# A minibinder against a histidine triad nucleotide-binding protein

A proline sat in a surface loop of the target, a histidine triad nucleotide-binding protein from Alphaproteobacteria, offering its nonpolar ring to an approaching helix. Isoleucines lay nearby, bordered by charged and polar side chains. The binder set against this site was a helical miniprotein of 70 residues. Every structure and every effect on binding described here came from computation, and none was measured.

Target sequence: MIDIRNYNNENIFAKILRQEIPSKKIFENEYAYAFKDINPQAPIHVLIIPKKPFCSFADFSEKADEKFIFQFIRSINLIVKKLELKEGYRLITNIGKHGGQEVPHLHFHLLSGKSIGKMVSA

Starting binder sequence: GEEEEESESKRALYRLVRNILEFMREDLEQATPRAIETLRAYIRANFPEDSPMYKDLTREIRELERLAAQ

Predicted structure:
Amino acid sequence: MIDIRNYNNENIFAKILRQEIPSKKIFENEYAYAFKDINPQAPIHVLIIPKKPFCSFADFSEKADEKFIFQFIRSINLIVKKLELKEGYRLITNIGKHGGQEVPHLHFHLLSGKSIGKMVSA
Amino acid sequence: GEEEEESESKRALYRLVRNILEFMREDLEQATPRAIETLRAYIRANFPEDSPMYKDLTREIRELERLAAQ
Repeated sequence: MIDIRNYNNENIFAKILRQEIPSKKIFENEYAYAFKDINPQAPIHVLIIPKKPFCSFADFSEKADEKFIFQFIRSINLIVKKLELKEGYRLITNIGKHGGQEVPHLHFHLLSGKSIGKMVSA
Repeated sequence: GEEEEESESKRALYRLVRNILEFMREDLEQATPRAIETLRAYIRANFPEDSPMYKDLTREIRELERLAAQ
């Protein structure tokens, strides 16, 4: 169901970036927008999204220019530093149906504040 | 199967929208007319009108609109 390559500008994260729907902003620069997940799965659960219309990590890795890739990845570390995640964290991106992707805009889950548990649960 | 997976995907969208509505309910300054209309249009586009999810989300957004108007 999720189209991981043809971007639809009407998805929820696109609307958040356009400020049409509110979010709890954590960090923003030219490349990345980060906001609190409102159904957190850990004491720290932040969503990190690129400010350009990439459907998924697959789409991003194929279409983003080198500067954007570099700066977006660096922005993730700036967010980790801002949140002072000294005990570690988990960074997850879900791609497509098997990955359980729910919104067709690339997003990374940043989870921390406790031990996150096993890589995969039944 | 495919029907179960699509139901799970629709439930995930439902939870996402419901969580956004709850955030706006907790912070009514965020429940602007623009945000409410945006979510209303999104709900109409993504949920069948005769579904329990559509009915629940529509009820929640009407209540939110009422609270924001006070």

In the starting model, binder helix 1 laid Leu16, Ile20, Phe23 and Met24 across the target's Ile12, Ile21, Pro22 and Ile38. Helix 2 added Thr38, Leu39 and Tyr42, and Gln30 reached the proline from the connecting loop. Each round applied mutations to the incumbent, the best design up to that point.

## The nonpolar patch and the binder's leading loop

Round 1 introduced E6L+L39V, a predicted regression from the starting design. Binder Leu39 in helix 2 had rested against target Ile21, and valine still did, while leucine at loop position 6 lost the glutamate's faint contact with target Met1. Binder Asn19 gained a contact with target Asn39. The shorter valine may have filled its space less well, but the contacts offered no clear explanation.

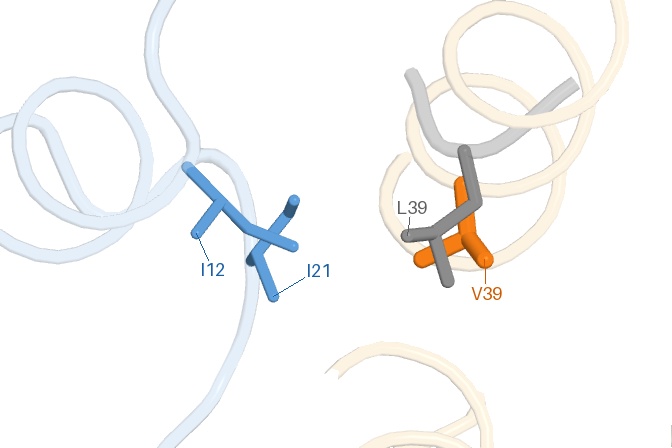
L39V near target Ile12 and Ile21, with the old side chain in gray, the new one in orange and target residues in blue. Throughout, dashed lines are the polar contacts of just the one model drawn; the text follows the consensus of the predictions, so the two can differ.

Benchmarked against the incumbent in round 2, G1N+E6D ranked about equally for predicted binding and was not kept. Binder position 1 had no lasting hold on the target before or after, and Asp6 grazed target Met1 as the glutamate had. Both lay in a loop at the fringe, where small polar changes probably mattered little.

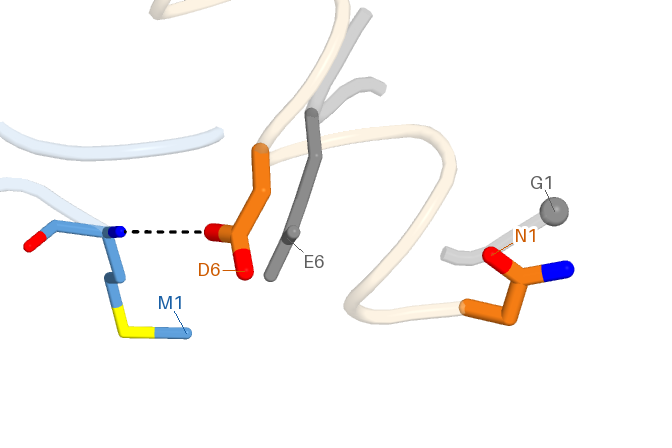
G1N+E6D, with target Met1.

For Q30Y+T38R, in round 3, the modelled interface bound far worse. Binder Gln30 had touched target Pro22, and binder Thr38 had fitted against target Lys15 and Ile21. The variant could not be placed reliably on the target, so its contacts were unknown. A long, positive arginine beside a lysine was a plausible source of trouble, though the tyrosine could also have contributed.

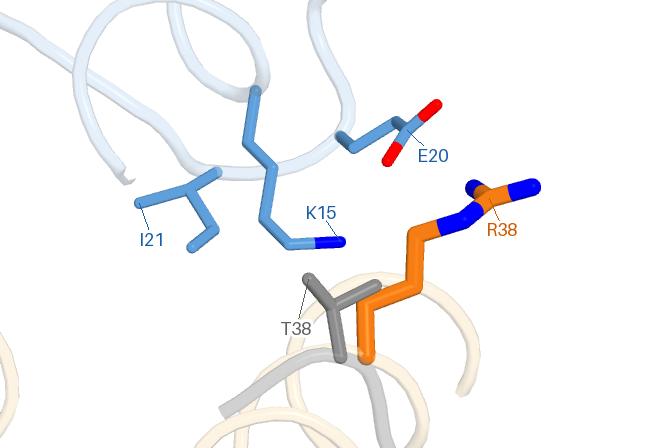
T38R, with target Lys15, Glu20 and Ile21.

When E6Y+F23Y was applied in round 4, predicted binding stayed about flat, and the starting design remained the incumbent. Binder Tyr23 in helix 1 covered the same target residues as phenylalanine, namely Pro22, Ser23, Lys24 and Ile38, suggesting that the ring mattered more than the added hydroxyl. Binder Tyr6 lost touch with target Met1, while a salt bridge appeared between binder Arg15 and target Glu102.

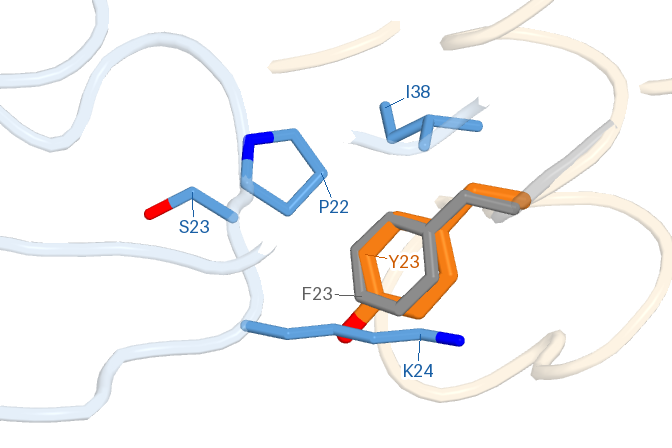
F23Y, with target Pro22, Ser23, Lys24 and Ile38.

## The polar borders of the patch

Round 5 brought A12I+N19D, a computed improvement that became the incumbent. Both positions lay in helix 1. Binder Ile12 met target Glu102 as alanine had, but with more nonpolar surface to lay along the glutamate's stem. Binder Asp19 exchanged the asparagine's contact with target Ile38 for a hydrogen bond to target Asn39, whose amide was a natural partner for a carboxylate. Binder Leu16 slipped off target Ile12. Either mutation could have supplied the gain.

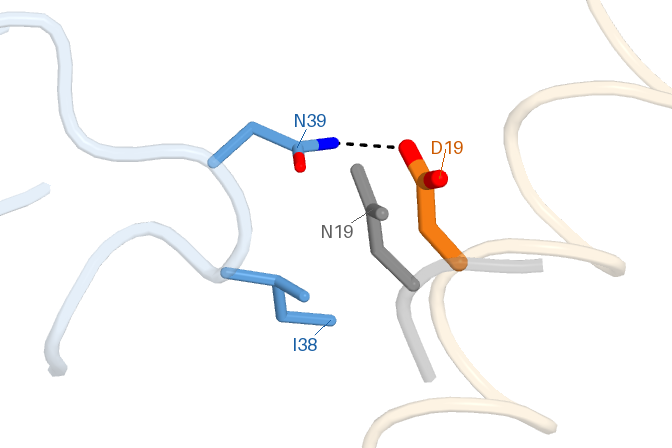
N19D, with target Ile38 and Asn39.

Set against this new incumbent in round 6, R15I+A35F ranked far lower for predicted binding. Binder Arg15 in helix 1 had formed a salt bridge with target Glu102, whereas isoleucine found no stable partner. In helix 2, binder Phe35 turned the alanine's light touch into packing against target Glu20, Ile21 and Pro22. The added contact evidently did not make up for the lost charge pair, and the ring may itself have crowded the site.

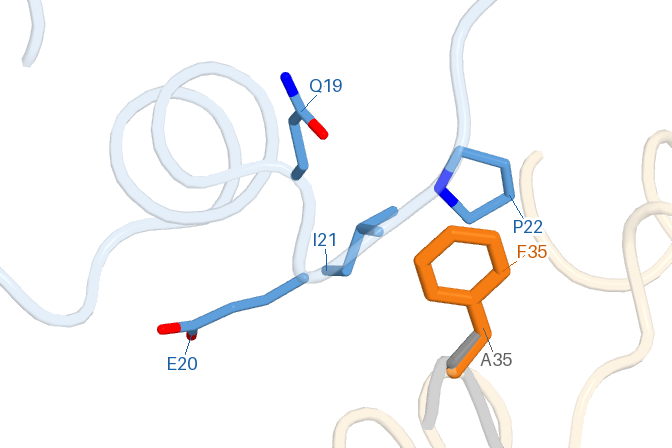
A35F, with target Gln19, Glu20, Ile21 and Pro22.

In round 7, the R15Q+Q30T interface was predicted to bind worse. Binder Thr30 preserved the contact with target Pro22, but binder Gln15 had no persistent partner. Glutamine was polar yet shorter than arginine and uncharged, so the missing bridge to target Glu102 was the likelier cause.

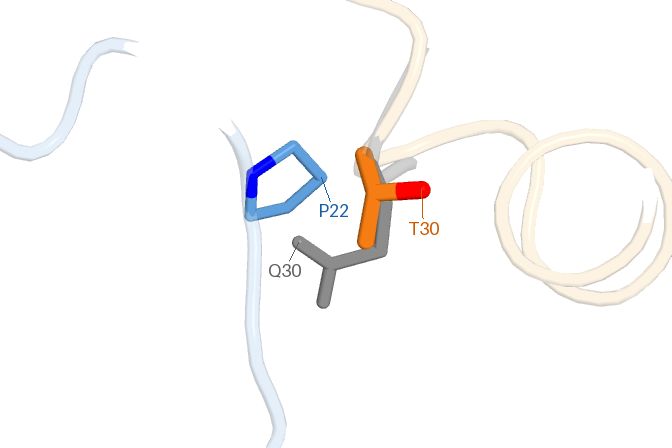
Q30T beside target Pro22.

With R15Q+R34Q, in round 8, computed binding went down. Binder Gln15 merely brushed target Asn39, and the salt bridge was again absent. Binder Arg34 in helix 2 had skimmed target Arg18, Gln19 and Glu20, while glutamine skimmed only Glu20. Binder Leu16 regained target Ile12 without rescuing the design.

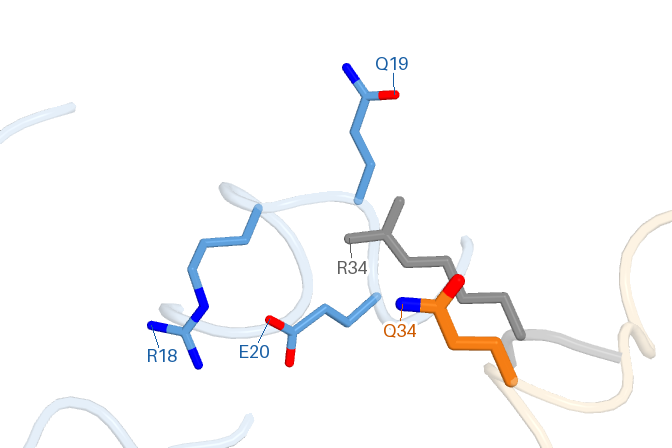
R34Q, with target Arg18, Gln19 and Glu20.

Round 9, R15Q+R34P, was a large predicted regression. Binder Gln15 made no stable contact, binder Pro34 grazed target Glu20, and binder Leu16 again reached target Ile12. Since this variant differed from the previous one only at position 34, the extra loss pointed to proline. The contacts were similar, so the cost may have come from its rigid ring and missing amide hydrogen distorting helix 2.

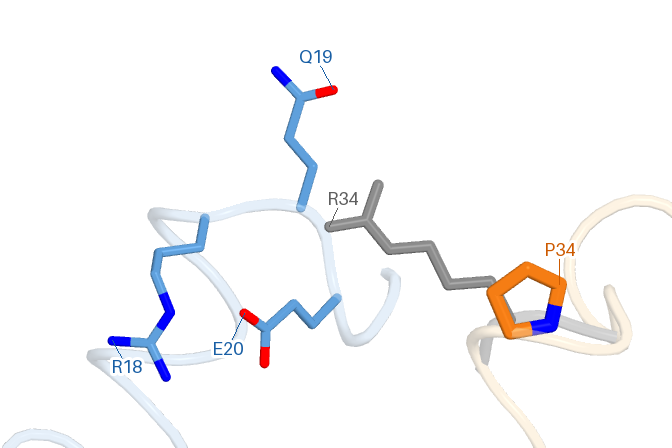
R34P, with target Arg18, Gln19 and Glu20.

Compared with the incumbent in round 10, D19G+D27L ranked about level in predicted binding and was set aside. Binder Gly19 gave up the hydrogen bond to target Asn39 and only grazed target Ile38, and Leu27 in the binder's loop lost a faint contact with target Lys24. Binder Arg15, however, picked up a backbone hydrogen bond with target Asn39, and binder Leu16 met target Ile12 as binder Ile20 left it. Such rearrangements may have made the aspartate dispensable.

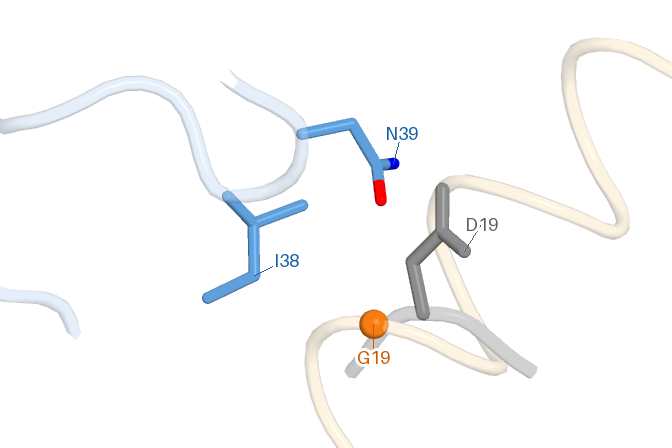
D19G, with target Ile38 and Asn39.

For E5D+R15A, in round 11, the interface was computed to bind far worse. Asp5 in the binder's leading loop kept the glutamate's salt bridge to target Lys97, but binder Ala15 lost the one to target Glu102, and binder Thr38 came away from target Glu20. Every replacement of Arg15 had now accompanied a decline. That argued strongly for the arginine, although it was never mutated alone.

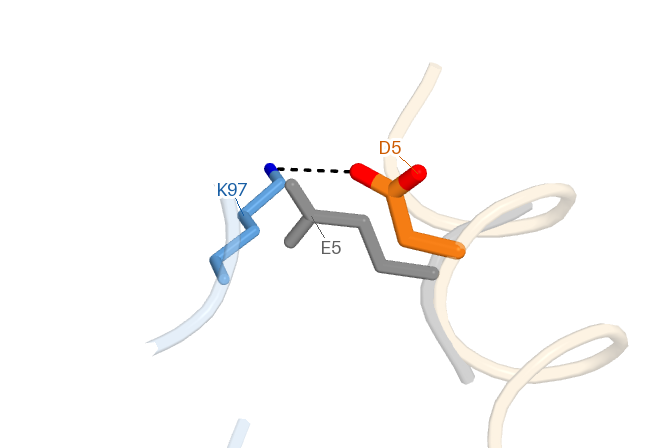
E5D near target Lys97, with the old binder laid onto the new pose.

## The target's amino terminus and the proline loop

When E3F+S9D was applied in round 12, predicted binding went up, and the variant became the incumbent. Binder Ser9, early in helix 1, had hydrogen-bonded to the backbone of target Met1. Aspartate kept that bond and also nestled against the methionine, and its negative charge may have suited the target's amino terminus. Binder position 3 had no settled contact with either side chain, making Asp9 the likelier but unproven contributor. The gain came despite the loss of the bridge from binder Glu5 to target Lys97.

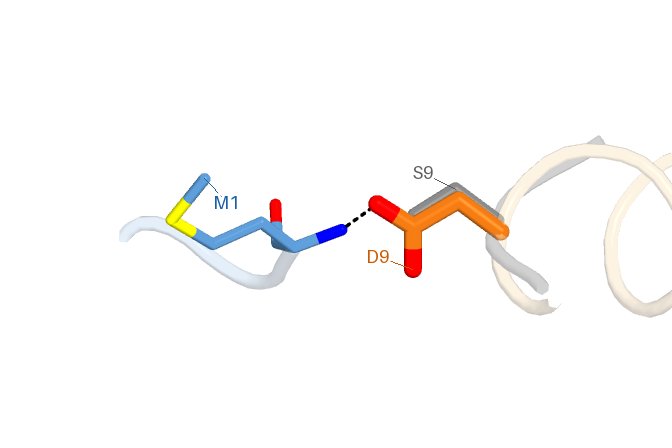
S9D beside target Met1.

Round 13, D19N+A35H, brought essentially no predicted change and was not adopted. Binder Asn19 stayed against target Ile38 but lost the hydrogen bond to target Asn39. Binder His35 reached well beyond the alanine, lying against target Glu20, Ile21 and Pro22 and hydrogen-bonding to the backbone of target Gln19. The two effects may have cancelled, or both may have been small. A ring could evidently fit at position 35, which cast more suspicion on R15I in round 6.

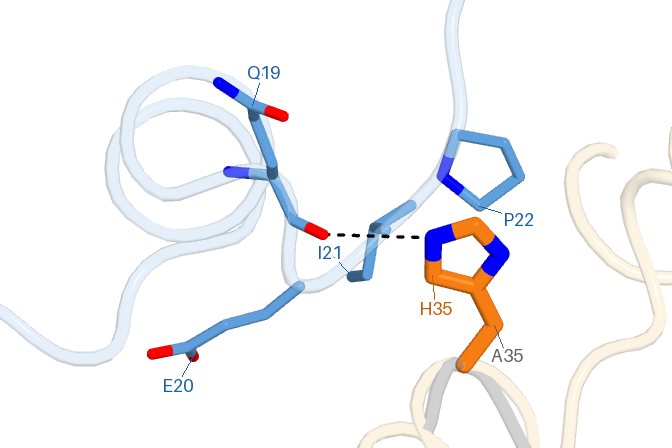
A35H, with target Gln19, Glu20, Ile21 and Pro22.

Benchmarked in round 14, L16I+F23W ranked higher for predicted binding and took over as incumbent. Binder Leu16 had by then been lying against target Val103, whereas isoleucine met target Ile12 and Glu102. Binder Trp23 retained target Pro22, Lys24 and Ile38 but not Ser23, and its broad indole plausibly covered the proline ring and lysine stem better. Binder Ala35 settled against target Pro22, while binder Asp19 left target Ile38, and binder Ile20 and Leu39 left target Ile21. The gain seemed to reflect a better fit, with neither mutation isolated.

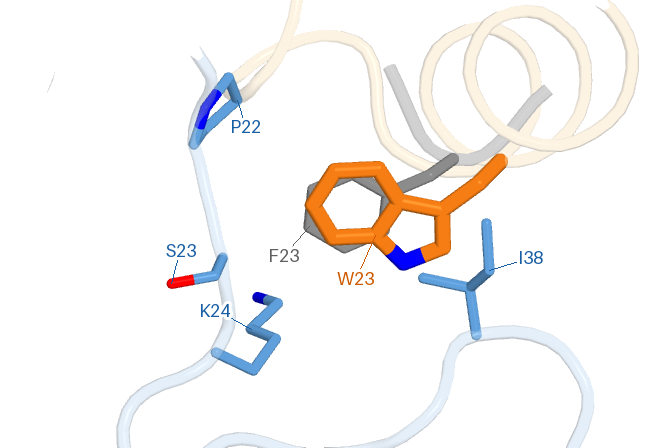
F23W, with target Pro22, Ser23, Lys24 and Ile38.

## Helix 2 and its neighbours

The interface of Q30Y+T38F, in round 15, was modelled to bind worse. Binder Thr38 had fitted among target Lys15, Glu20 and Ile21 and hydrogen-bonded to the Glu20 backbone. Phenylalanine, bulky and lacking a hydroxyl, retained only packing with Glu20. Binder Tyr30 added target Lys24 to its Pro22 contact, binder Arg34 bonded to the backbone of target Gln19, and binder Leu39 regained target Ile21. These additions apparently failed to repay the loss of the threonine.

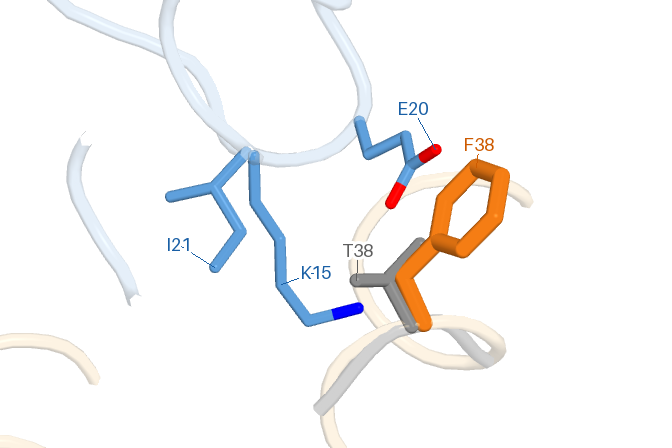
T38F, with target Lys15, Glu20 and Ile21.

With A41E+D56S, in round 16, computed binding held roughly steady and the incumbent stood. Neither binder position, in helices 2 and 3 respectively, engaged the target consistently before or after, which probably explained the indifference to their charge.

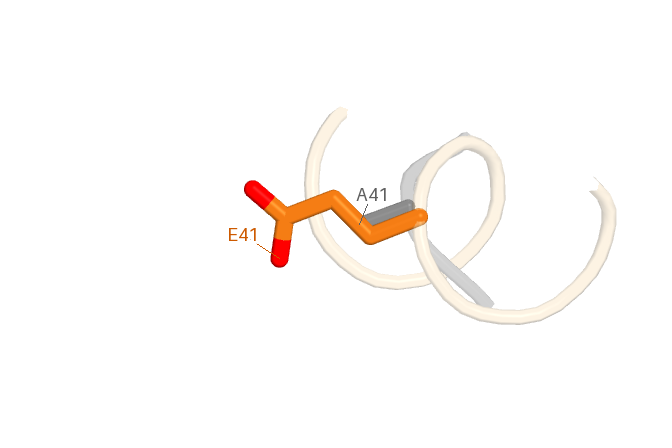
A41E, with no target residue close enough to be drawn.

Round 17 introduced D9L+I12Y, a steep predicted regression. Binder Leu9, lacking a side-chain hydrogen-bond acceptor, left target Met1 for target Glu102, which binder Tyr12 also touched. The binder lost the Arg15 bridge to target Glu102, the Asp19 bond to target Asn39 and the Trp23 contact with target Ile38. In return, binder Glu5 recovered target Lys97 and binder Asp19 touched target Ile38. Changes so widespread suggested that the new side chains had displaced helix 1.

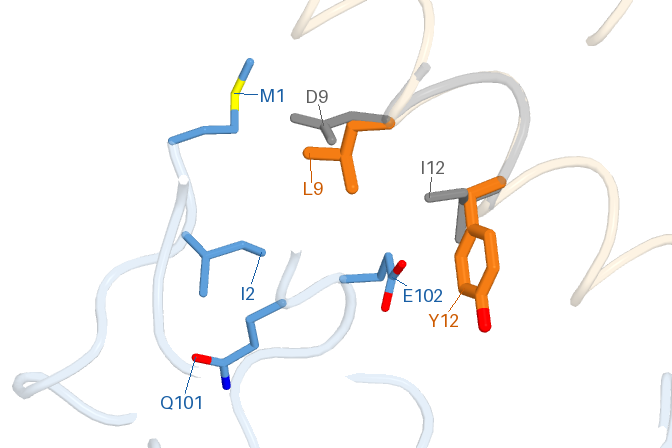
D9L+I12Y near target Met1, Ile2, Gln101 and Glu102, with the old binder laid onto the new pose.

Weighed against the incumbent in round 18, W23F+T38V ranked lower for predicted binding. Binder Val38, nearly the same shape as threonine, kept the packing with target Lys15, Glu20 and Ile21 but lost the backbone hydrogen bond. Binder Phe23 kept the tryptophan's partners and regained target Ser23. Binder Asp19 and Ile20 returned to target Ile38 and Ile21 respectively, while binder Ala35 left target Pro22. The missing hydroxyl, the smaller ring or both could have accounted for the decline.

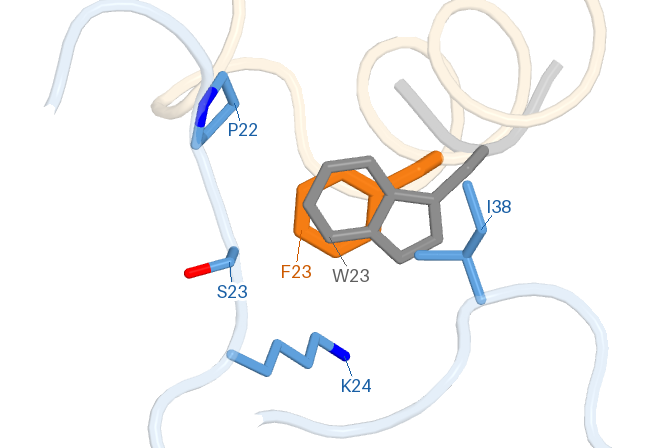
W23F, with target Pro22, Ser23, Lys24 and Ile38.

## The assembled interface

The best design was that of round 14, carrying E3F+S9D+A12I+L16I+N19D+F23W. Its predicted binding was far better than that of the start, and its interface was modelled with confidence.

Final binder sequence: GEFEEESEDKRILYRIVRDILEWMREDLEQATPRAIETLRAYIRANFPEDSPMYKDLTREIRELERLAAQ

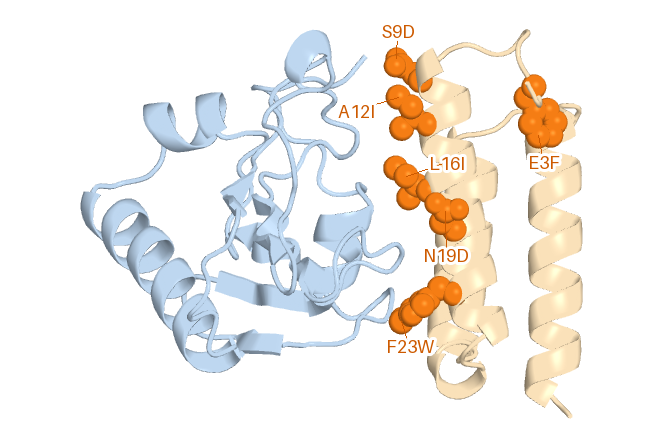
The final complex, with the target in pale blue, the binder in pale orange and side chains that differ from the start as orange spheres.

Although mutations came in pairs, leaving most individual contributions inferred, the predictions favored a nonpolar centre with polar anchors. Around target Pro22, the binder placed Met24, Gln30, Ala35 and an aromatic ring at position 23, with tryptophan in the best design. Target Ile12 was covered by binder Ile16, Ile20 and Tyr42, and binder Ile12 lay against target Glu102.

The best-supported anchors were binder Arg15, paired with target Glu102, and binder Thr38, small enough to fit beside target Lys15 and Ile21 while bonding to the Glu20 backbone. The predictions also favored a short hydrogen-bond acceptor at binder position 9, facing target Met1. Binder Asp19 and Asp27 complemented target Asn39 and Lys24 but appeared replaceable, and the bridge to target Lys97 seemed expendable.

The predictions argued against removing the charge at binder position 15, putting bulk or a purely nonpolar side chain at 38, introducing proline at 34, or combining leucine at 9 with tyrosine at 12. Added contacts did not pay in variants that had given up the anchors at 15 or 38.